# Side-chain swaps in a minibinder against a nitrile hydratase beta subunit domain protein

The target was a bacterial nitrile hydratase beta subunit domain-containing protein.

Target sequence: MANKRGEPRKFAIPTSFEQARDELFSHILRCGVLEAAPEHQKEWFDDTLLYLADRFADLTETELNDLRVLGERYCRPVVPRGAPVGVNA

Starting minibinder: MFSPSERERRRALRRALREYRDNIAFYEENMRLAKKAIAELEAELAIAEARGAPQEDINDLRIFIKDLKAFHKSSSNQRIINQDLAEDTEDLLA

Co-folded model of the target and the binder:
């Protein structure tokens, strides 16, 4: 988003992608989706990305897919975060 | 405190001030959550590196950490903006 005219800004202007990423992270870190069953997580991301696409209408399909991949990766860490020992895939 | 229109103006200012303070709390919570997640991912990265995990997994962890640090910085900037707005509103109510 461009700055309003006539207003000096000291911070860099975030892109729509960066704004959408920040909104996605704030929701993920708060909502308990990381503890939900995988099918519930998928539904959550489907709904959340539809919301982000509507709010940030200038996001490309590639950017929306990048956001989905980013969010889903946080739900599936390389080393399980407090998962029971011995849980199988 | 005096005229009806002035009381209405002050009520609007108090509503705005509450909103700015709620935003400050929201962004401060974002920063705390991000800091905790960054620490967890840095520990995960250290384990992955020590075990010789695939380079793709190492790179993904570094990207996650970088993105969360950017999220923390963005939340810090938003907190500052709302703090400034709250201070301006407090001055108008003084």
């Amino acid at each position: 988003m461009a700055n309003k005219r006539g207003e000096p800004r000291k911070f860099a202007i975030p892109t729509s992608f960066e704004q959408a990423r920040d909104e996605l992270f704030s929701h993920i870190l708060r909502c308990g989706v990381l503890e939900a069953a995988p099918e519930h997580q998928k539904e959550w991301f489907d709904d959340t990305l539809l919301y982000l696409a509507d709010r940030f209408a200038d996001l490309t399909e590639t950017e929306l897919n990048d956001l989905r991949v980013l969010g889903e990766r946080y739900c599936r860490p390389v080393v399980p975060r407090g998962a029971p020992v011995g849980v199988n895939a | 405190m005096f005229s009806p229109s002035e009381r209405e103006r002050r009520r609007a200012l108090r509503r705005a001030l509450r909103e700015y303070r709620d935003n400050i709390a929201f962004y401060e919570e974002n920063m705390r959550l991000a800091k905790k997640a960054i620490a967890e991912l840095e520990a995960e990265l250290a384990i992955a590196e020590a075990r010789g995990a695939p380079q793709e997994d190492i790179n993904d962890l570094r990207i996650f950490i970088k993105d969360l640090k950017a999220f923390h910085k963005s939340s810090s900037n938003q907190r500052i903006i709302n703090q400034d707005l709250a201070e301006d509103t407090e001055d108008l109510l003084a």

All structures and binding changes were computed from predicted interfaces, and none was measured.

## Contacts around target R30 and F25

The first candidate made the swaps E29Q/N30E/N77F in the template, the best design so far and initially the starting sequence. Binder E29 had rested against target R30, N30 had hydrogen-bonded to it, and N77 had touched target F11. Predicted affinity fell sharply, so the swaps were dropped. No reliable complex emerged to show which was responsible.

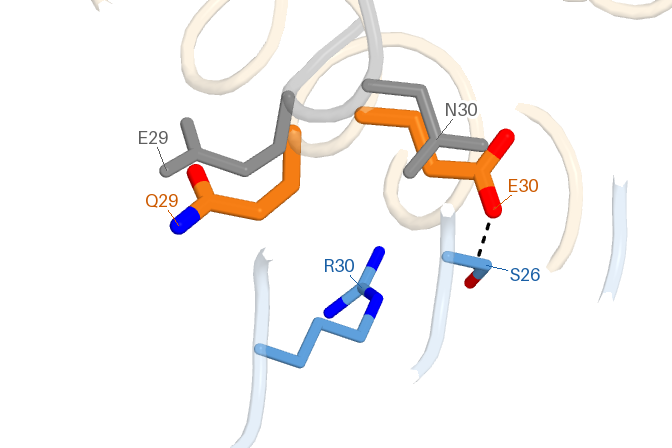
N30E and E29Q beside target S26 and R30, with old side chains in gray, new ones in orange and target residues in blue. Only one of the repeated predictions is pictured each time, with dashes for its possible hydrogen bonds; the text follows the consensus of the predictions, so the two can differ.

L33M/D57N changed a leucine lying against target L29 and R30 and an aspartate touching target V78. Predicted affinity fell. Methionine kept the leucine's partners, but N57 had no stable contact, suggesting that the cost arose at target V78.

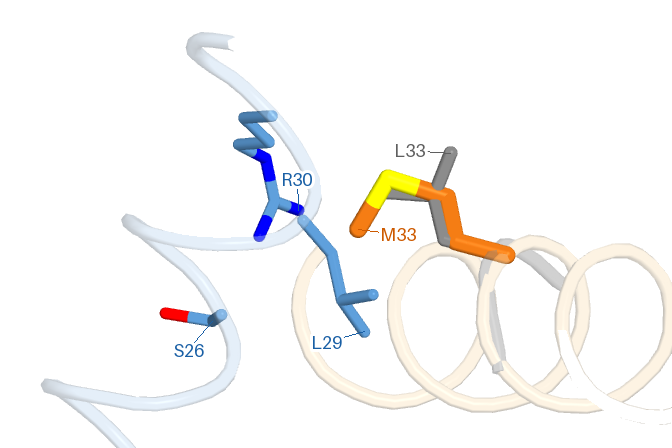
L33M near target S26, L29 and R30, with the old binder overlaid on the new pose.

In F26D/L33Q/E44L/N77Y, the first two positions had contacted target R30, E44 had hydrogen-bonded to the backbone of target V78 and V79, and N77 had met target F11. A large fall in predicted affinity followed. The binder shifted, and although Y77 bonded to the backbone of target F11, D26 and Q33 lost their packing against target R30. L44, whose side chain cannot hydrogen-bond, only grazed target V78, probably adding to the loss.

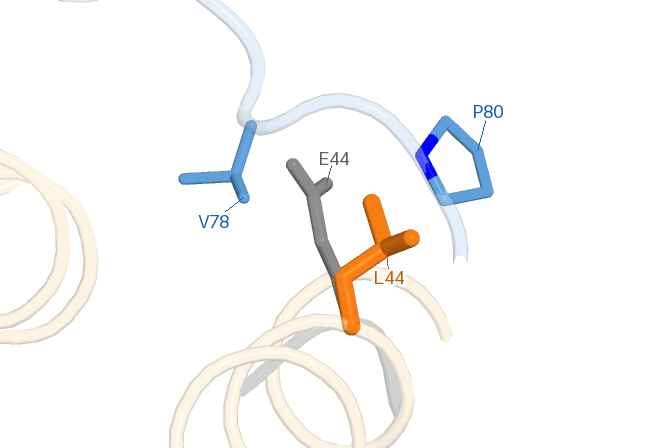
E44L near target V78 and P80, with the old binder overlaid on the new pose.

Q55E/F71L/S74H replaced a glutamine with no lasting contact, a phenylalanine spanning target D22, F25, S26 and L29, and a serine hydrogen-bonded to target D22. Predicted affinity dropped steeply. The binder could not be placed with confidence, leaving the role of each swap unresolved.

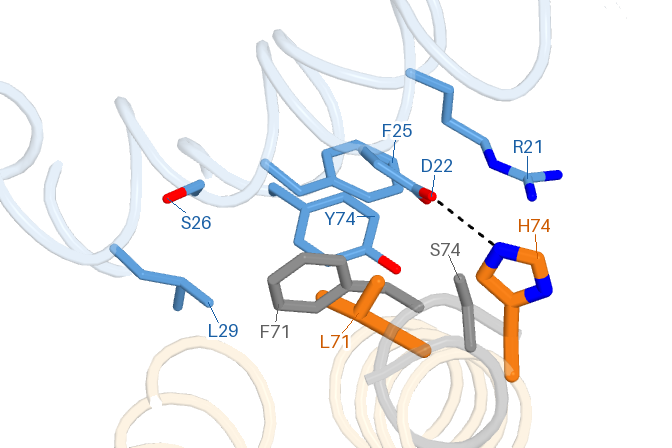
F71L and S74H with target R21, D22, F25, S26 and L29.

F26L/E40D/D60G/F71Y altered the same phenylalanine, along with binder F26 on target R30, the noncontacting E40, and D60, which formed a salt bridge with target R73. This candidate lost much of its predicted affinity. In a shifted pose, L26 lacked the backbone hydrogen bond to target R30, Y71 left target S26, and the bridge disappeared. Glycine may also have loosened the second helix.

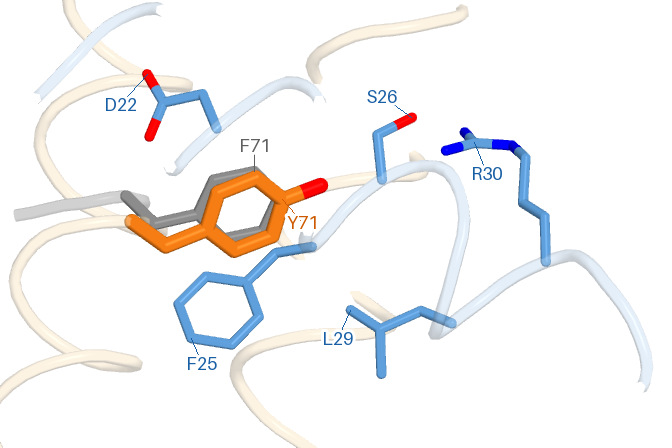
F71Y among target D22, F25, S26 and L29.

## The target's V78 loop and neighboring helices

Before L41V/L61F/N77D, binder L41 had brushed target Y74 and R81, L61 had leaned on target V78, and N77 on target F11. The swaps lowered predicted affinity. D77 kept its partner, but the binder moved, V41 and F61 made no steady contact, and binder D57 left target V78. Poorer packing against this loop was a likely cause.

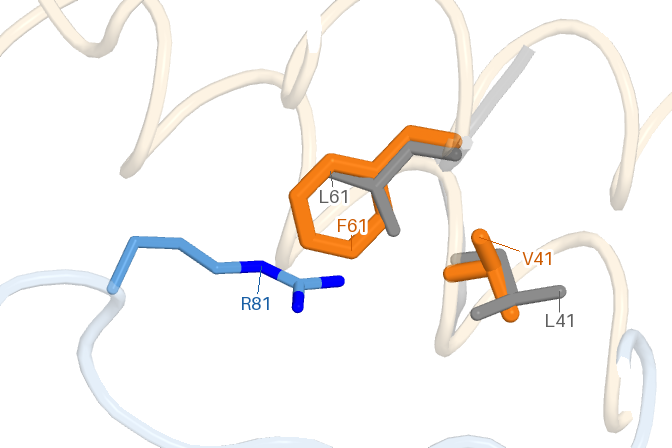
L61F and L41V with target R81, the old binder superposed on the new pose.

F26E/N30Q/E44L/F71R changed two partners of target R30, the glutamate holding the loop backbone, and the ring beside target F25. Predicted affinity fell far below the template's. No dependable pose was found, though placing charges where aromatic rings had packed may have contributed.

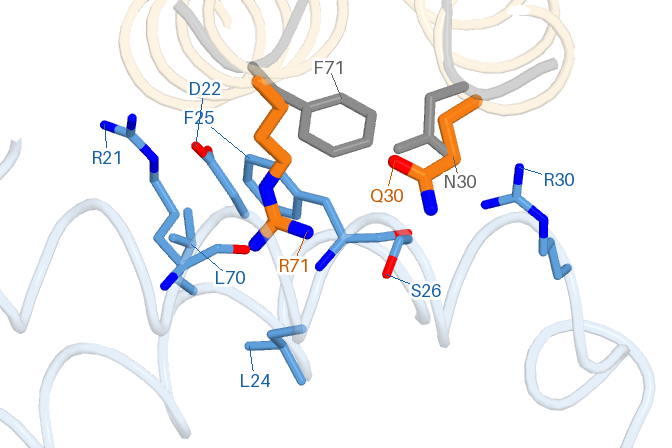
F71R and N30Q near target D22, F25, S26 and R30, with the variant overlaid on the earlier pose.

E44V/D60E/F64E/F71S revisited that glutamate and ring, together with the bridge to target R73 and binder F64, which lay against target R73 and Y74. Again predicted affinity fell heavily. The binding geometry was uncertain, but removing both aromatic rings and the loop's hydrogen-bond partner plausibly weakened several sites at once.

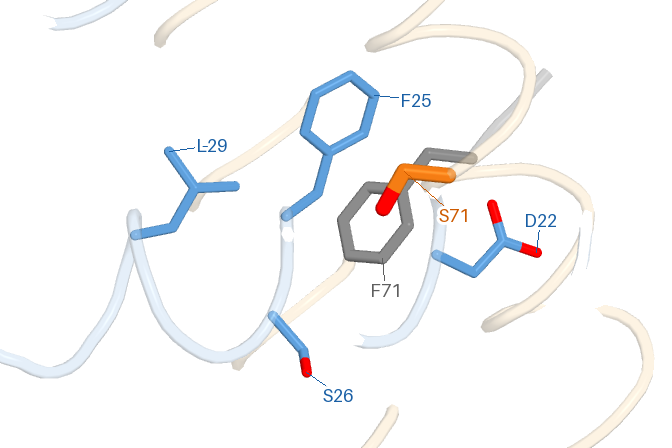
F71S near target D22, F25, S26 and L29, with the variant overlaid on the earlier pose.

In E29Q/L33I/D60Y/D67W, the first two residues had touched target R30, while the aspartates had met target R73 and F25, respectively. Predicted affinity declined. Q29 and I33 kept their partners, Y60 lay along target V69, L70 and R73, and binder W67 spread across target F17, R21, F25, L67 and L70. This broader packing may not have repaid the loss of the D60 bridge and of contacts from binder L68 to target Y74 and binder F71 to target F25.

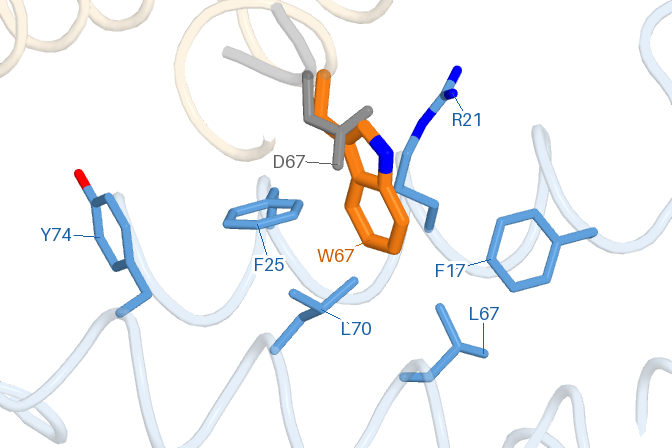
D67W among target F17, R21, F25, L67 and L70.

E44V/F71V put valines in place of the loop-binding glutamate and the ring beside target F25. The fall in predicted affinity was large, and no convincing complex formed. Valine cannot supply glutamate's hydrogen bonds and is a relatively poor helix former, and either could have mattered.

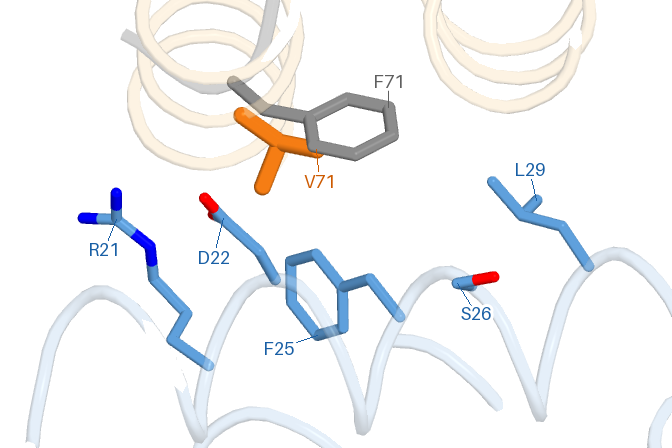
F71V with target R21, D22, F25, S26 and L29.

L33F/E44M/D60P altered the contacts with target L29 and R30, the loop backbone, and target R73, respectively. Predicted affinity went down markedly. In the displaced binder, F33 retained only target L29, M44 touched target V79 without hydrogen bonds, and P60 scarcely reached target R73. Lost polar contacts and a proline within a helix were both plausible causes.

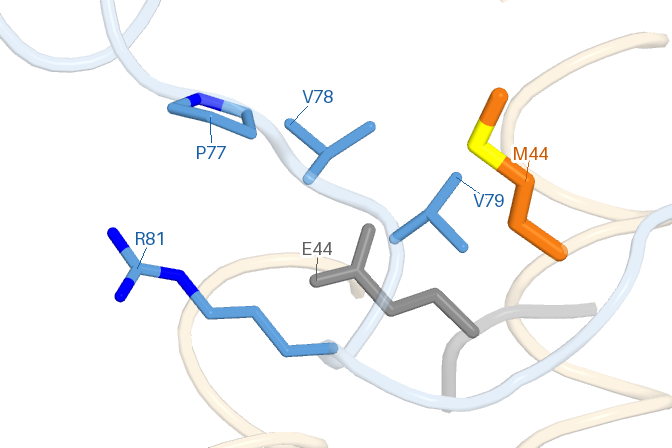
E44M beside target P77, V78, V79 and R81.

## Target F11 and the helix from R21 to R30

S74K/N77W replaced the serine bonded to target D22 and the asparagine on target F11. It brought a steep fall in predicted affinity. The pose changed, and K74 formed a salt bridge with target D22 but also approached the positive target R21, so repulsion may have offset the attraction. W77 found no stable partner.

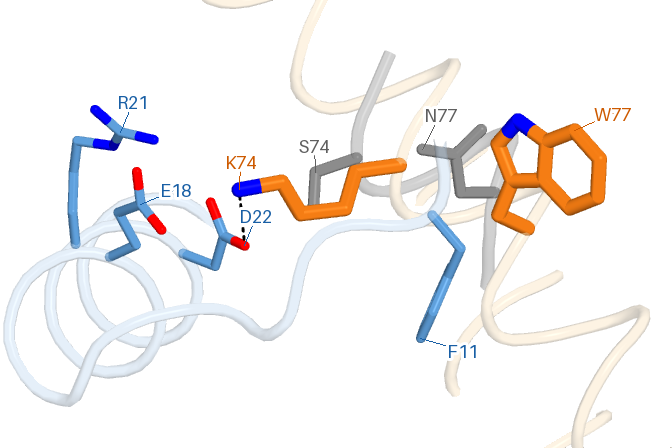
S74K and N77W with target F11, E18, R21 and D22.

E29Y/D60N neutralized acidic residues that had faced target R30 and R73. Predicted affinity fell greatly. Without a trustworthy pose, weaker attraction to these arginines remained only a possible explanation.

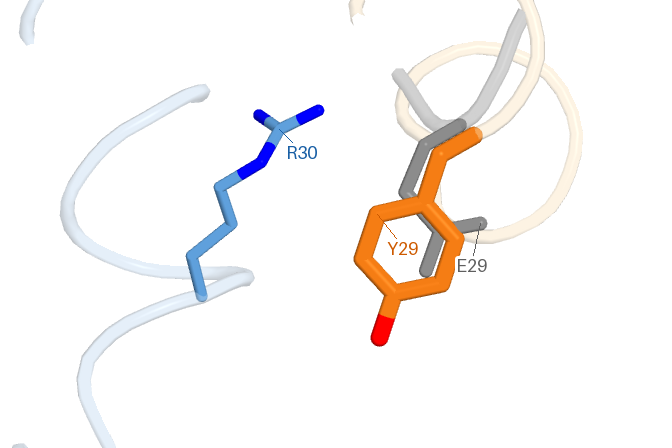
E29Y near target R30, with the variant overlaid on the earlier pose.

D67H/L85M, still made on the starting sequence, changed an aspartate against target F25 and a leucine with no steady contact. Predicted affinity rose, and this candidate became the template. H67 hydrogen-bonded to target R21 and packed against target R21, F25 and L70, while M85 stayed unengaged. Binder D88 gained a bridge to target R5, although some packing elsewhere was lost. A polar ring probably suited this partly hydrophobic patch better than a carboxylate, but neither swap was tested alone.

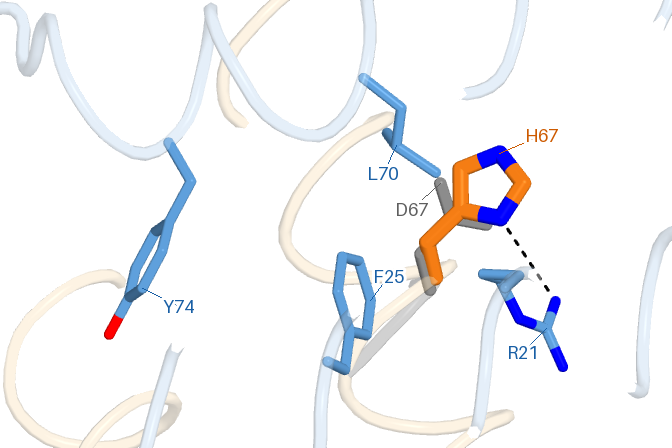
D67H among target R21, F25, L70 and Y74.

A34Q/F64Y/L68M/F71W changed an alanine that grazed target L29 and the hydrophobic residues gathered around target F25. Relative to the new template, predicted affinity fell sharply. No pose was reliable, although the larger side chains may have crowded the interface.

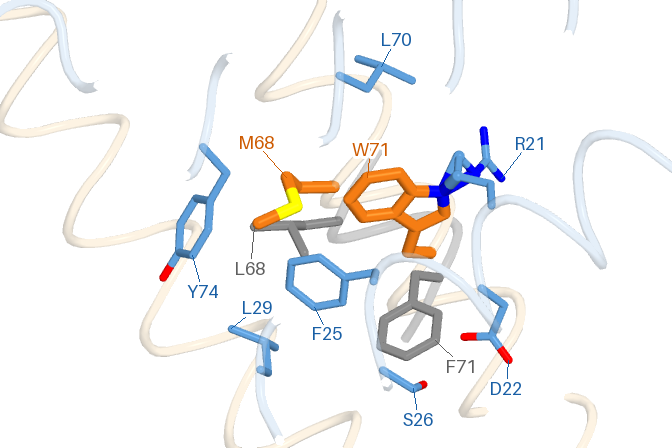
F71W and L68M near target D22, F25, L29 and Y74.

E44Q/N77L exchanged the glutamate bonded to the backbone of target V78 and V79 and the asparagine on target F11. Predicted affinity decreased. L77 kept its contact, but Q44 merely brushed the loop, binder I80 left target R9 and F11, and the bridge to target R5 vanished. Glutamine may have been a poorer acceptor for the loop's backbone amides.

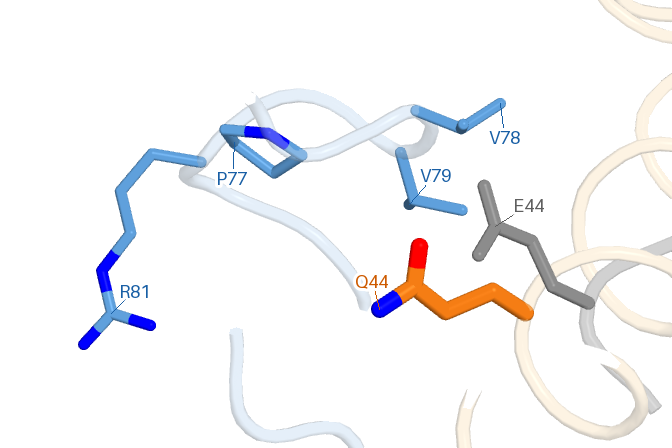
E44Q beside target P77, V78, V79 and R81.

Before E29G/N30D/F71L/I81L, binder E29 had only skimmed target R30, N30 had hydrogen-bonded to it, F71 had covered the patch around target F25, and I81 had touched target F11. Predicted affinity increased, and all four swaps entered the template. D30 formed a salt bridge with target R30 and a hydrogen bond to target S26, and L81 added contact with target R9. G29 remained marginal, and L71 gave up target L29. The new polar pairing was a plausible contributor, though not isolated. F71L had also appeared in a much poorer candidate, so the accompanying swaps evidently mattered.

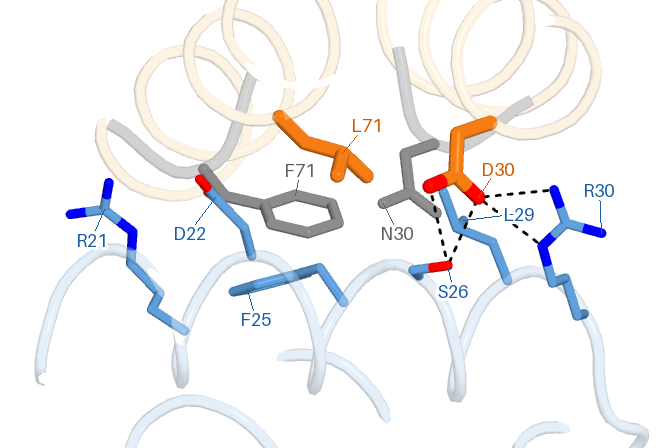
F71L and N30D with target D22, F25, S26, L29 and R30.

## The surface between target L29 and Y74

F26D/L33F replaced the ring lying on target R30 and the leucine against target L29 and R30. Predicted affinity dropped a long way, and the model gave no credible arrangement. Each swap had already figured in a large loss, hinting that the original residues fitted this surface better.

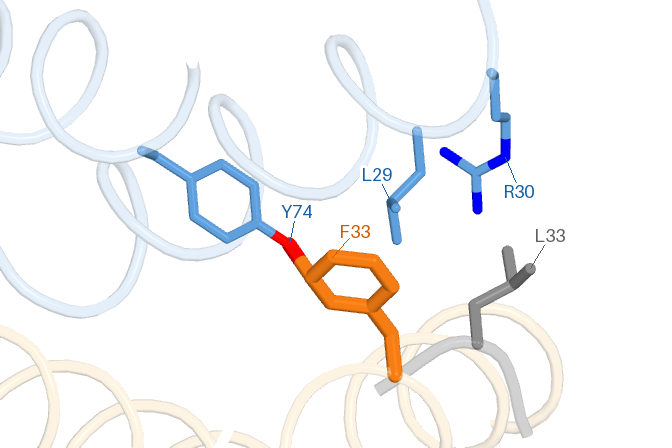
L33F near target L29, R30 and Y74.

A53L/L68W/M85D changed a loop alanine and a methionine, both without stable contacts, and a leucine touching target F25. Predicted affinity rose, making this the template. W68 packed against target F25, L29 and Y74 and hydrogen-bonded to that tyrosine, while binder H67 and L71 gave up target F25. L53 reached target V79, binder E44 engaged the loop backbone, and D85 remained unengaged. The indole's breadth and NH donor and the added loop packing may both have helped.

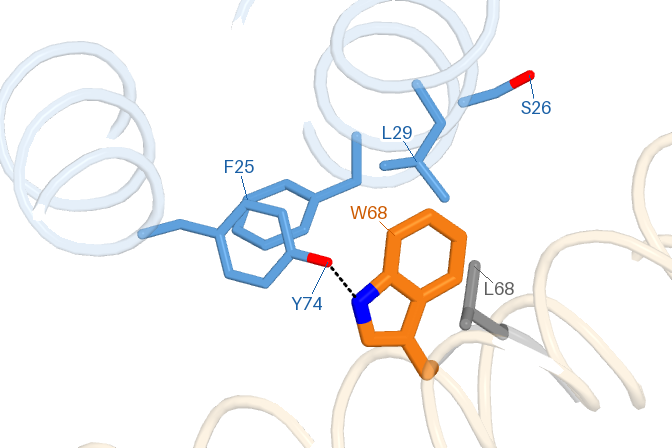
L68W among target F25, S26, L29 and Y74.

## The whole interface

That candidate was the best overall. It carried E29G/N30D/A53L/D67H/L68W/F71L/I81L/L85D, and its predicted affinity stood far above the start, with a confidently modelled interface.

Final minibinder: MFSPSERERRRALRRALREYRDNIAFYEGDMRLAKKAIAELEAELAIAEARGLPQEDINDLRIFIKHWKALHKSSSNQRILNQDDAEDTEDLLA

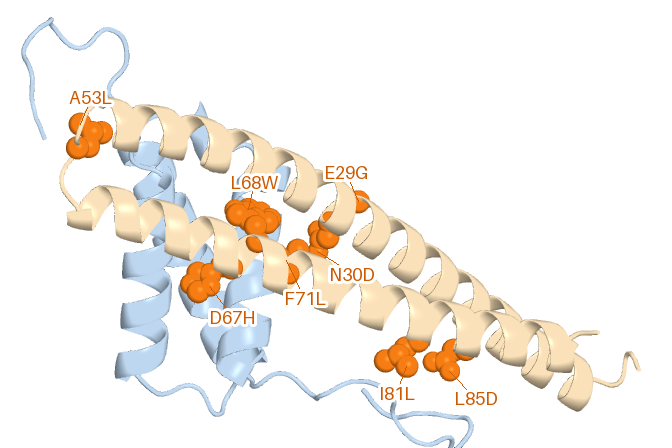
The final complex, with the target in pale blue, the binder in pale orange and side chains that differ from the start as orange spheres.

The predictions favored an aromatic center, with binder F64 and W68 against target F25 and Y74, flanked by a polar ring at position 67 facing target R21 and L70. Leucine sufficed at binder position 71. Around target R30, they favored a short acid at position 30 between the hydrophobic F26 and L33.

At the target's V78–V79 loop, the preferred binder kept E44 for backbone hydrogen bonds, surrounded by aliphatic I47, L53 and L61. Acidic D57 and D60 paired with target R73, and binder D88 with target R5. Binder N77, I80 and L81 covered target F11.

The predictions disfavored every candidate that replaced binder F26, L33, E44, D60, F64 or N77, including those with glycine or proline at position 60 or a lysine near target R21. Extra bulk and broader contact did not reliably raise predicted affinity. Because swaps always came in groups, these preferences were inferences from combinations.